# Editing a minibinder against acyl-CoA thioesterase

The target was an acyl-CoA thioesterase, a type of enzyme that hydrolyses acyl-CoA to fatty acid and coenzyme A.

Target sequence: MSRLETVTEIAVRYAETDRMGVVHHSVYPVYFEVGRTDFFEQHLVHYDRMEQAGLMAPVIELQLQVEGAATYGDVLRLRTFPLWLKGVRLAMGYELHPRGSDVVLATGSTTHALLGPDRRPVHPRRFAELYGKLKEVFGE

Starting binder: GLQEQEDRVDEIYEQAQELEKKAAAAGSEGGIPPAEAMSRALDYIDQLYDIMDESRDPKLKRRIAKIILKIAKKMGDNLNVAYVKEMLQ

Backbone model:
Amino acid sequence: MSRLETVTEIAVRYAETDRMGVVHHSVYPVYFEVGRTDFFEQHLVHYDRMEQAGLMAPVIELQLQVEGAATYGDVLRLRTFPLWLKGVRLAMGYELHPRGSDVVLATGSTTHALLGPDRRPVHPRRFAELYGKLKEVFGE
Amino acid sequence: GLQEQEDRVDEIYEQAQELEKKAAAAGSEGGIPPAEAMSRALDYIDQLYDIMDESRDPKLKRRIAKIILKIAKKMGDNLNVAYVKEMLQ
């Protein structure tokens, strides 16, 4: 069964490139954040309730593999998809391509802690509707 | 029933203890990498949370929480340690 995914278009900005004209590796997590935000806005019906409840999902682990160069003037397509949901953690995956091409420019993943309004870890099972939807999104 | 739930908890805990032995042997024959061990431990912990939610017995719920705490501490999982300690207070 195919996993859910969101495709986000990203136009590379001049400020994002180094003096070689190549997107600096430190920029890719920002692209990932854009894609992750789009993904949850598109697929998580109660995403605004998560924010309103004060739930946070900060990144606690980042993995990045740069496979090819992206340069100023490129338009990129970022595929963002769920990897797993395990208790007080979830993980997202990312795959970056030039628009109109299947060439892989970068791949990556982020692992997130789930924190409550007091900034302490929380298992989402405490929010039955949200937890049900999260399980559905992650294919569980 | 209660006995089935207790048997499932015992089985999961035994599997987690065996996993800890394999993680301690990382780099040796029969060992596994720490990242893989953590991933498997998180799966066991989530199964234990599921049983806790199914149970109507407060004593079993508390026993499960203590088992999760032991597993999380052995694996260096500070997030589950913090969450479960608060449950147990």

The target site combined nonpolar residues (Val88, Ala113, Pro121, Val122) and His123 with basic side chains (Lys86, Arg89, Arg120, Arg125). The 89-residue binder met it mainly through helices 2 and 4.

All structures and binding outcomes here are computational predictions, and none was measured. Each step applied paired edits to the binder and was compared with the reference, the best design up to then.

## Step 1: p.Leu79Arg/p.Met87Arg

In helix 4, Leu79 packed against target Val88, Arg89, Ala113 and Pro121, while Met87 grazed target Arg125. Predicted binding was greatly reduced, and the variant could not be placed reliably. Both edits brought positive charge near target arginines, which may have caused repulsion.

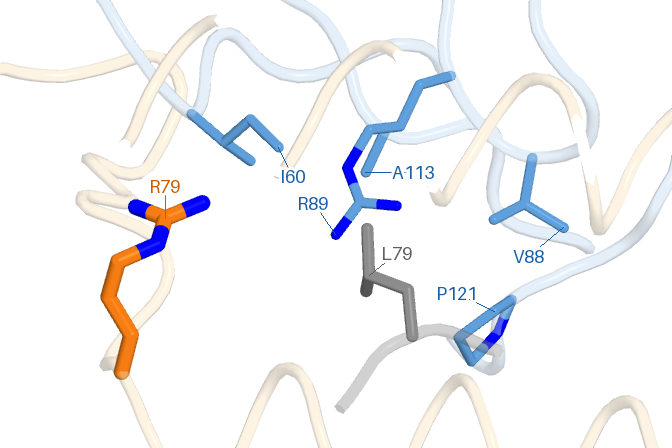
Binder p.Leu79Arg overlaid on the reference pose near target Val88, Arg89 and Pro121, with the old side chain gray, the new one orange and target residues blue. The close-ups each come from a single predicted structure, whose polar contacts are dashed; only those that persist from model to model count as bonds in the text.

## Step 2: p.Ser39Asn/p.Leu79Phe

Ser39, in helix 2, hydrogen-bonded to target Lys86, and Leu79 lay on the target's nonpolar patch. The pair sharply reduced predicted binding, leaving no trustworthy pose. Phenylalanine is hydrophobic too, but its rigid ring may have fitted poorly.

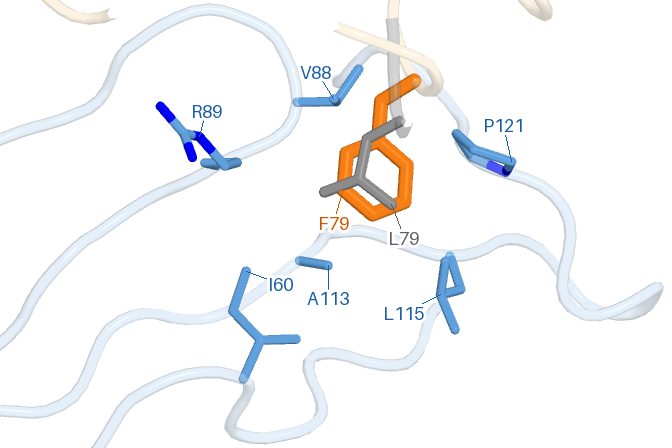
Binder p.Leu79Phe beside target Val88, Arg89, Ala113 and Pro121.

## Step 3: p.Leu79Lys/p.Met87Trp

These edits replaced the leucine against target Ala113 and Pro121 and the methionine skirting target Arg125. Predicted binding was much reduced, with the placement uncertain. A charge on the nonpolar patch or the bulk of tryptophan could have been responsible.

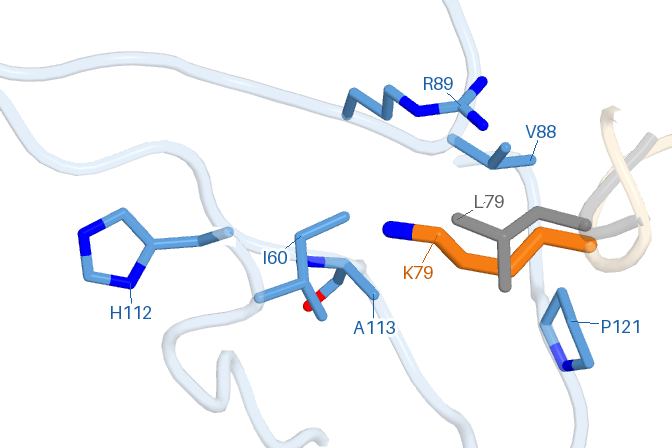
Binder p.Leu79Lys overlaid on the reference pose near target Val88, Arg89 and Pro121.

## Step 4: p.Leu42Ile/p.Ala82Ile

Leu42, in helix 2, rested on target Lys86 and Arg89; Ala82, in helix 4, rested on target Pro121. Predicted binding was greatly improved, and this variant became the reference.

Both isoleucines kept their predecessors' partners. Binder Tyr49 gained packing on target Gly87, while the hydrogen bonds from binder Ser39 to target Lys86 and binder Asp46 to target His123 disappeared. The larger Ile82 may have covered the proline ring more fully, although neither edit was tested alone.

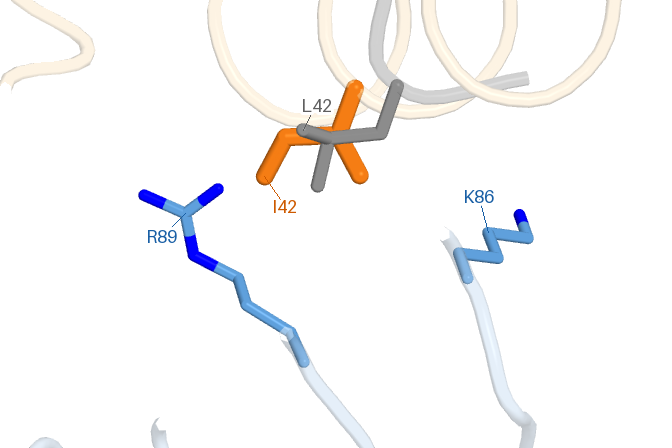
Binder p.Leu42Ile beside target Lys86 and Arg89.

## Step 5: p.Ile42Leu/p.Tyr83His

Ile42 contacted target Lys86 and Arg89, and Tyr83, in helix 4, lay across target Val88, Pro121, Val122 and His123. A large reduction in predicted binding followed.

Leu42 reached only Arg89. His83 kept the tyrosine's partners and added hydrogen bonds to the backbone of target Pro121 and His123, while binder Tyr49 gained packing on target Arg125. These gains leave the decline poorly explained, though the smaller, more polar ring may have covered the site less well.

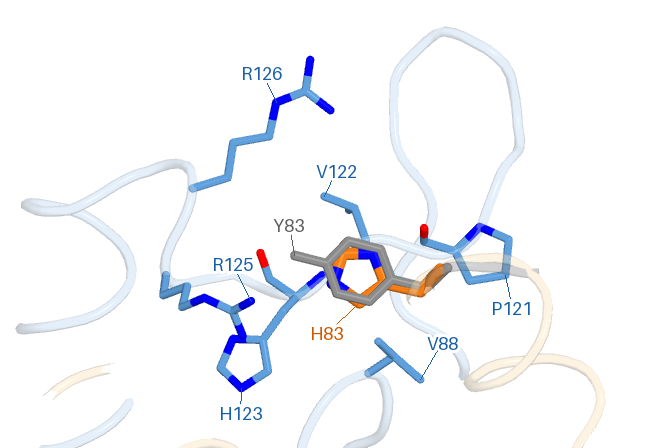
Binder p.Tyr83His beside target Val88, Pro121, Val122 and His123.

## Step 6: p.Asp50Glu/p.Leu79Arg

Asp50, in helix 2, brushed target Tyr131, and Leu79 now packed on target Arg89, Ala113 and Pro121. Predicted binding was strongly reduced, and no reliable complex emerged. Arg79 was the likelier cause, since the other edit conserved the charge at a marginal contact.

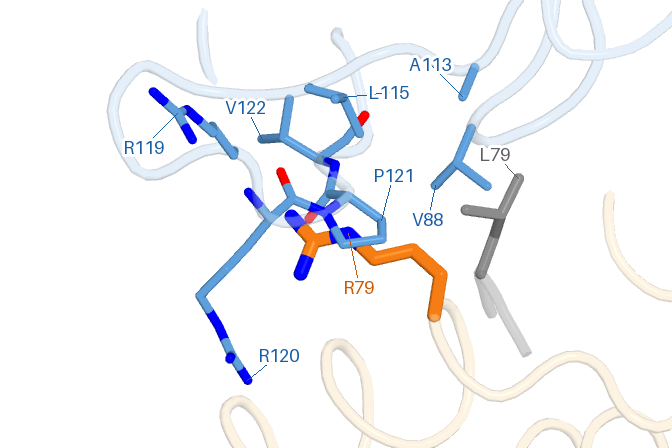
Binder p.Leu79Arg overlaid on the reference pose near target Val88, Ala113 and Pro121.

## Step 7: p.Leu79Thr/p.Tyr83His

Leu79 and Tyr83, a helical turn apart, both touched target Pro121. Replacing them greatly reduced predicted binding and left the pose unresolved. Smaller, more polar side chains probably offered too little nonpolar surface.

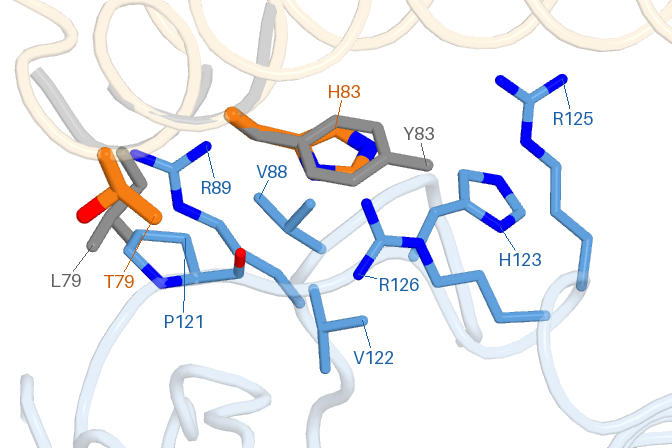
Binder p.Leu79Thr/p.Tyr83His overlaid on the reference pose near target Val88, Pro121 and His123.

## Step 8: p.Asp46Tyr/p.Glu86Trp

Asp46, in helix 2, packed on target Lys86 and hydrogen-bonded to the target's Gly87 backbone. Binder Glu86, in helix 4, formed a salt bridge with target Arg120, close to the like-charged target Asp118. Predicted binding was severely reduced, without a dependable pose. Bulky aromatics had displaced acids that probably complemented this basic site.

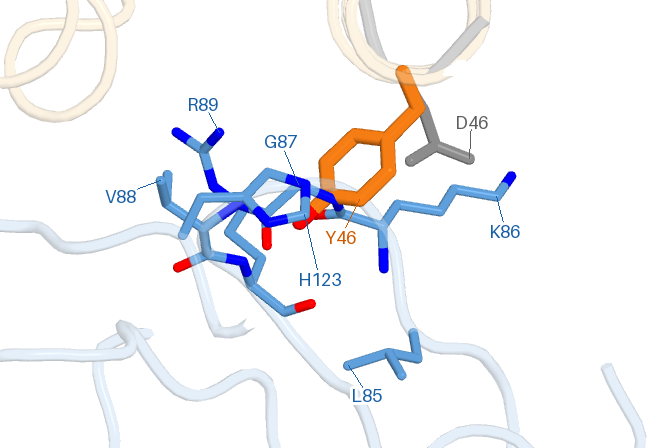
Binder p.Asp46Tyr overlaid on the reference pose near target Lys86, Gly87 and His123.

## Step 9: p.Asp46Pro/p.Leu79Arg

Asp46 bonded to the backbone of target Gly87, while Leu79 sat against target Ala113 and Pro121. Predicted binding was far lower, and the binder's position was uncertain. Proline lacks a backbone NH and could have distorted helix 2, on top of any penalty from Arg79.

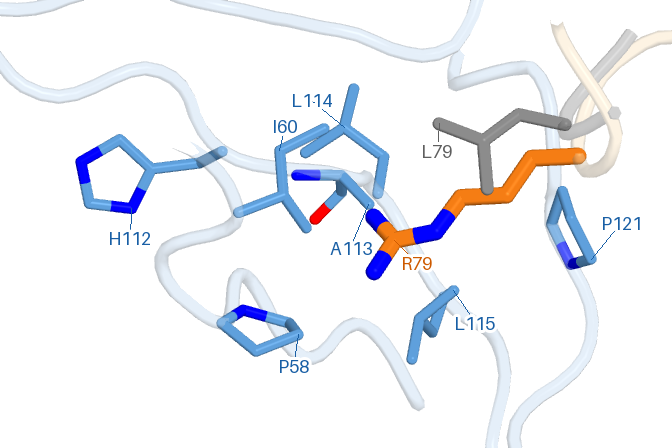
Binder p.Leu79Arg overlaid on the reference pose near target Ile60, Ala113 and Pro121.

## Step 10: p.Leu79Phe/p.Tyr83Met

Together, Leu79 and Tyr83 covered the target's Pro121 and nearby residues. Predicted binding was heavily reduced, with no convincing placement. Both replacements were hydrophobic, suggesting that shape mattered as well as nonpolar character.

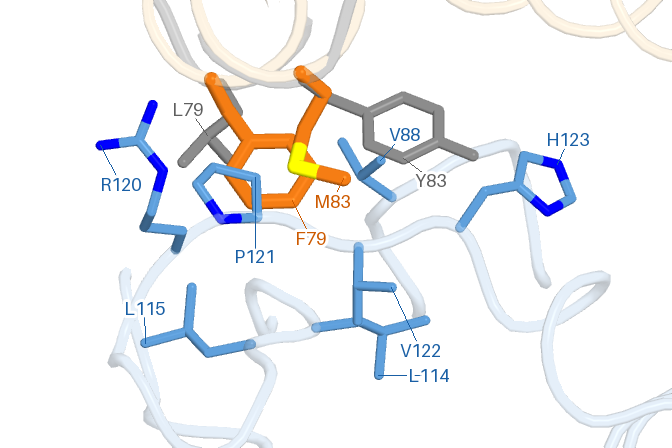
Binder p.Leu79Phe/p.Tyr83Met overlaid on the reference pose near target Val88, Pro121 and His123.

## Step 11: p.Asp77Tyr/p.Tyr83Asp

Asp77, in a binder loop, formed a salt bridge with target Arg89, and Tyr83 spanned target Val88 and the Pro121–His123 stretch. The exchange greatly reduced predicted binding, and no pose was credible. It probably both removed an ion pair and put charge on a nonpolar surface.

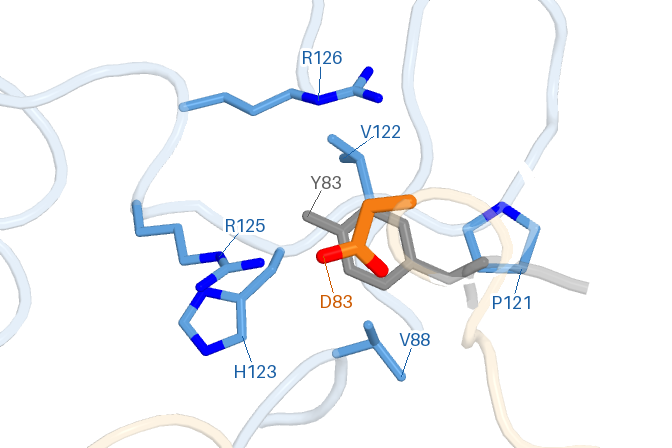
Binder p.Tyr83Asp overlaid on the reference pose near target Val88, Pro121 and His123.

## Step 12: p.Ile82Val/p.Tyr83Leu

Ile82 touched target Pro121, which Tyr83 also contacted along with target Val88, Val122 and His123. Predicted binding was markedly reduced. Val82 stayed on the proline, but Leu83 retained only Pro121 and His123. Binder Asp43 gained packing on target Lys86, apparently too little to offset the lost coverage.

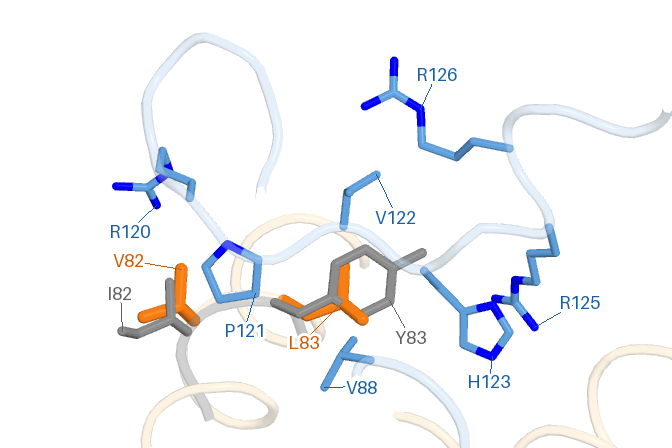
Binder p.Ile82Val/p.Tyr83Leu beside target Val88, Pro121, Val122 and His123.

## Step 13: p.Asp50Ser/p.Tyr83Leu

Asp50 lay at the fringe by target Tyr131, whereas Tyr83 packed broadly around target Pro121. The result was a steep reduction in predicted binding. Ser50 made no persistent contact, and Leu83 touched only target His123. Leucine probably could not match the reach of the tyrosine ring.

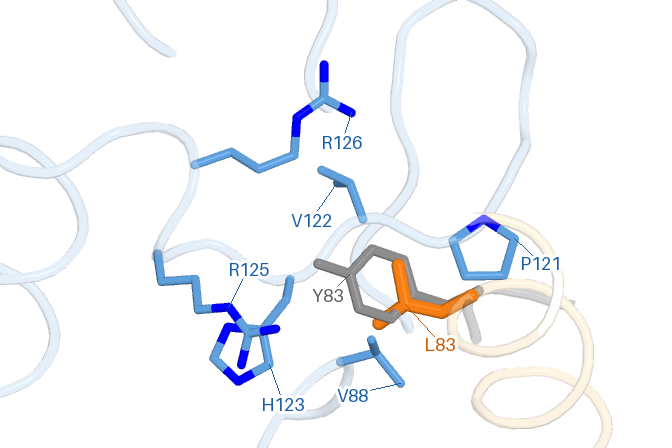
Binder p.Tyr83Leu beside target Val88, Pro121, Val122 and His123.

## Step 14: p.Asp53Tyr/p.Asn80Tyr

Asp53, in helix 2, formed a salt bridge with target Arg125; Asn80, in helix 4, lightly touched target Val88 and Arg89. Predicted binding was greatly reduced, and the docking became unreliable. Loss of the charge pair or crowding by Tyr80 could explain this.

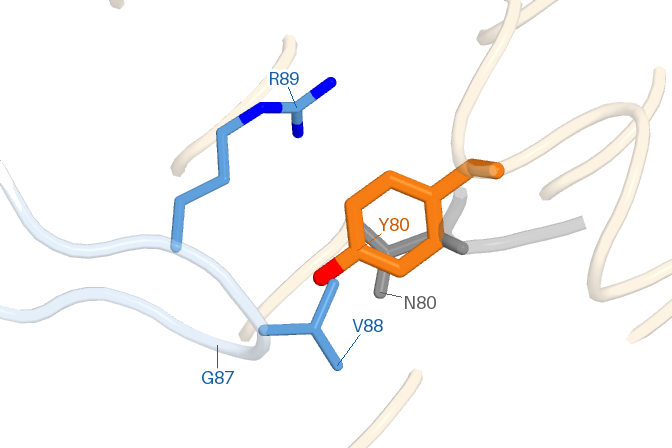
Binder p.Asn80Tyr beside target Gly87, Val88 and Arg89.

## Step 15: p.Leu79Pro/p.Tyr83Leu

Leu79 and Tyr83 supplied much of helix 4's packing, including that on target Ala113 and Pro121. Predicted binding was sharply reduced, with no well-defined pose. Both side chains became smaller, probably leaving the patch poorly covered.

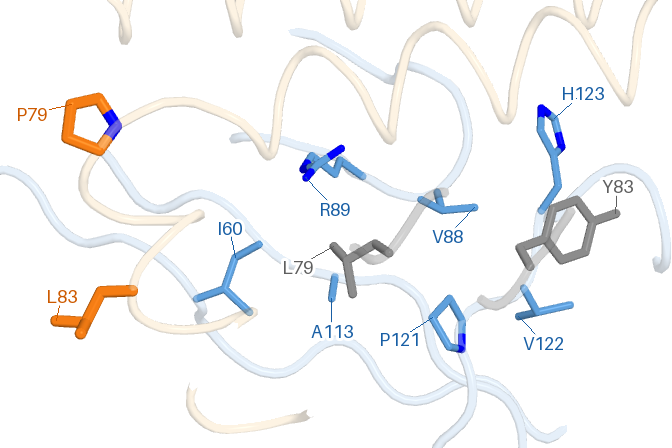
Binder p.Leu79Pro/p.Tyr83Leu overlaid on the reference pose near target Val88, Ala113 and Pro121.

## Step 16: p.Ala35Lys/p.Met52Gln

In helix 2, Ala35 had no lasting target contact, and Met52 only skimmed target Arg125. Predicted binding was improved, and the variant was carried forward as the reference.

Lys35 brushed target Glu61 and Gln63, while Gln52 hydrogen-bonded to target Arg125. Binder Tyr49 and Asp53 gained packing on that arginine, and Tyr49 added a backbone hydrogen bond to it. Glutamine's amide is a good acceptor for arginine, so this cluster plausibly helped, though the two edits' effects were not separated.

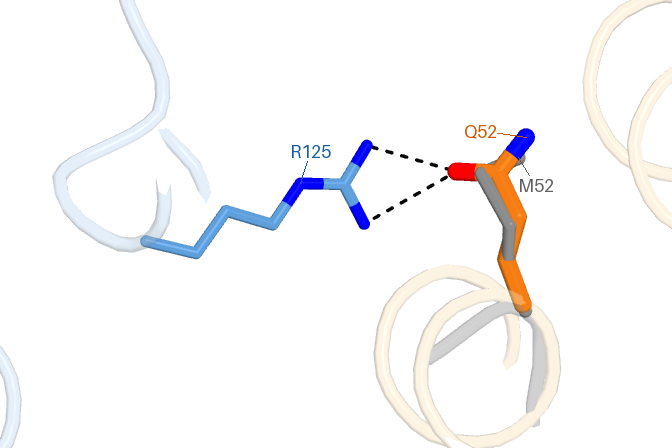
Binder p.Met52Gln beside target Arg125.

## Step 17: p.Asp10Asn/p.Ala65Leu

Neither Asp10, in helix 1, nor Ala65, in helix 3, touched the target consistently. Predicted binding was essentially unchanged, so the reference stayed. The new residues also remained off the interface, which probably explains the lack of effect.

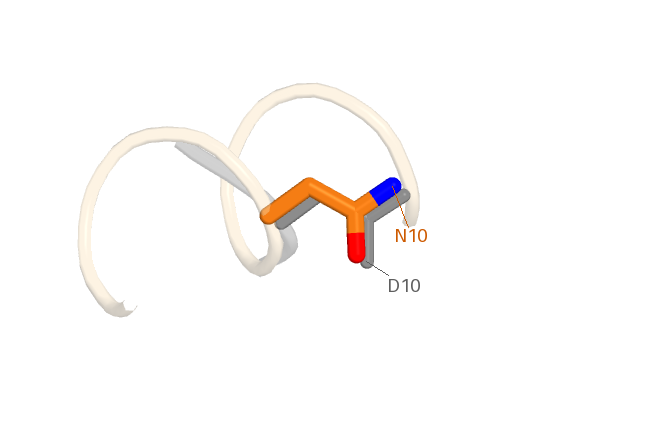
Binder p.Asp10Asn, with no target residue near enough to be drawn.

## Step 18: p.Gln52Glu/p.Asp77Thr

Gln52 hydrogen-bonded to target Arg125, and Asp77 paired with target Arg89. Predicted binding was greatly reduced, and the complex could not be modelled with confidence. Glutamate might have suited Arg125, making the loss of the Asp77 charge the stronger suspect, as step 11 also hinted.

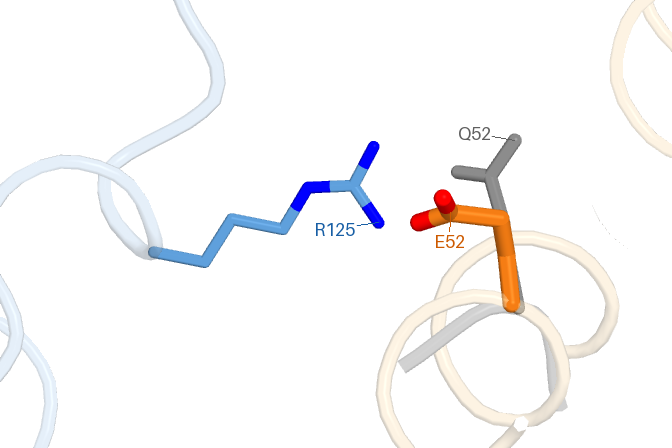
Binder p.Gln52Glu overlaid on the reference pose near target Arg125.

## Step 19: p.Asp46Glu/p.Tyr83Trp

Asp46 contacted target Lys86 and the Gly87 backbone, and Tyr83 covered target Val88 and Pro121–His123. A large reduction in predicted binding resulted.

Glu46 stayed on target Lys86 but hydrogen-bonded to His123 instead of Gly87. Trp83 kept the tyrosine's partners and also reached target Arg126. Binder Leu79 regained target Val88, while binder Tyr49 lost target Gly87. The larger side chains may have disturbed the fit at Gly87, despite their added contacts.

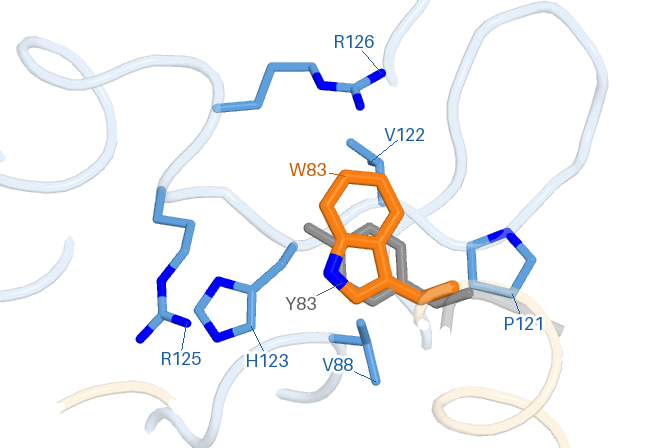
Binder p.Tyr83Trp beside target Val88, Pro121, His123 and Arg126.

## The final design

The best design came from step 16 and carried p.Ala35Lys/p.Leu42Ile/p.Met52Gln/p.Ala82Ile. Its interface was modelled with confidence, and predicted binding was greatly improved over the start.

Final binder: GLQEQEDRVDEIYEQAQELEKKAAAAGSEGGIPPKEAMSRAIDYIDQLYDIQDESRDPKLKRRIAKIILKIAKKMGDNLNVIYVKEMLQ

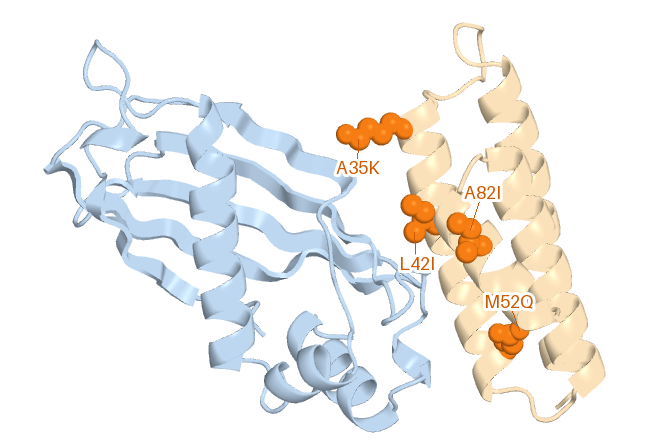
The final complex, with the target pale blue, the binder pale orange and side chains differing from the start as orange spheres.

## What the target wants from a binder

The predictions favored a closely fitted hydrophobic group on helix 4: Leu79 against target Arg89, Ala113 and Pro121, Ile82 on Pro121, and Tyr83 across target Val88 and Pro121–His123. On helix 2, they favored Ile42 against target Lys86 and Arg89, and Tyr49 against target Gly87, His123 and Arg125.

Around this packing, the favored design met the target's basic residues with acids: Asp43 and Asp46 at Lys86, Asp53 at Arg125, Asp77 at Arg89 and Glu86 at Arg120. Asp46 also bonded to the target's Gly87 backbone, and Gln52 gave target Arg125 a neutral hydrogen-bond partner.

The predictions argued against replacing binder Leu79 or Tyr83, even with other hydrophobic residues, against altering Asp46, and against removing the salt-bridging acids. Because edits always came in pairs, these preferences are inferences, best supported at positions 79 and 83, where every replacement tried accompanied a large reduction in predicted binding.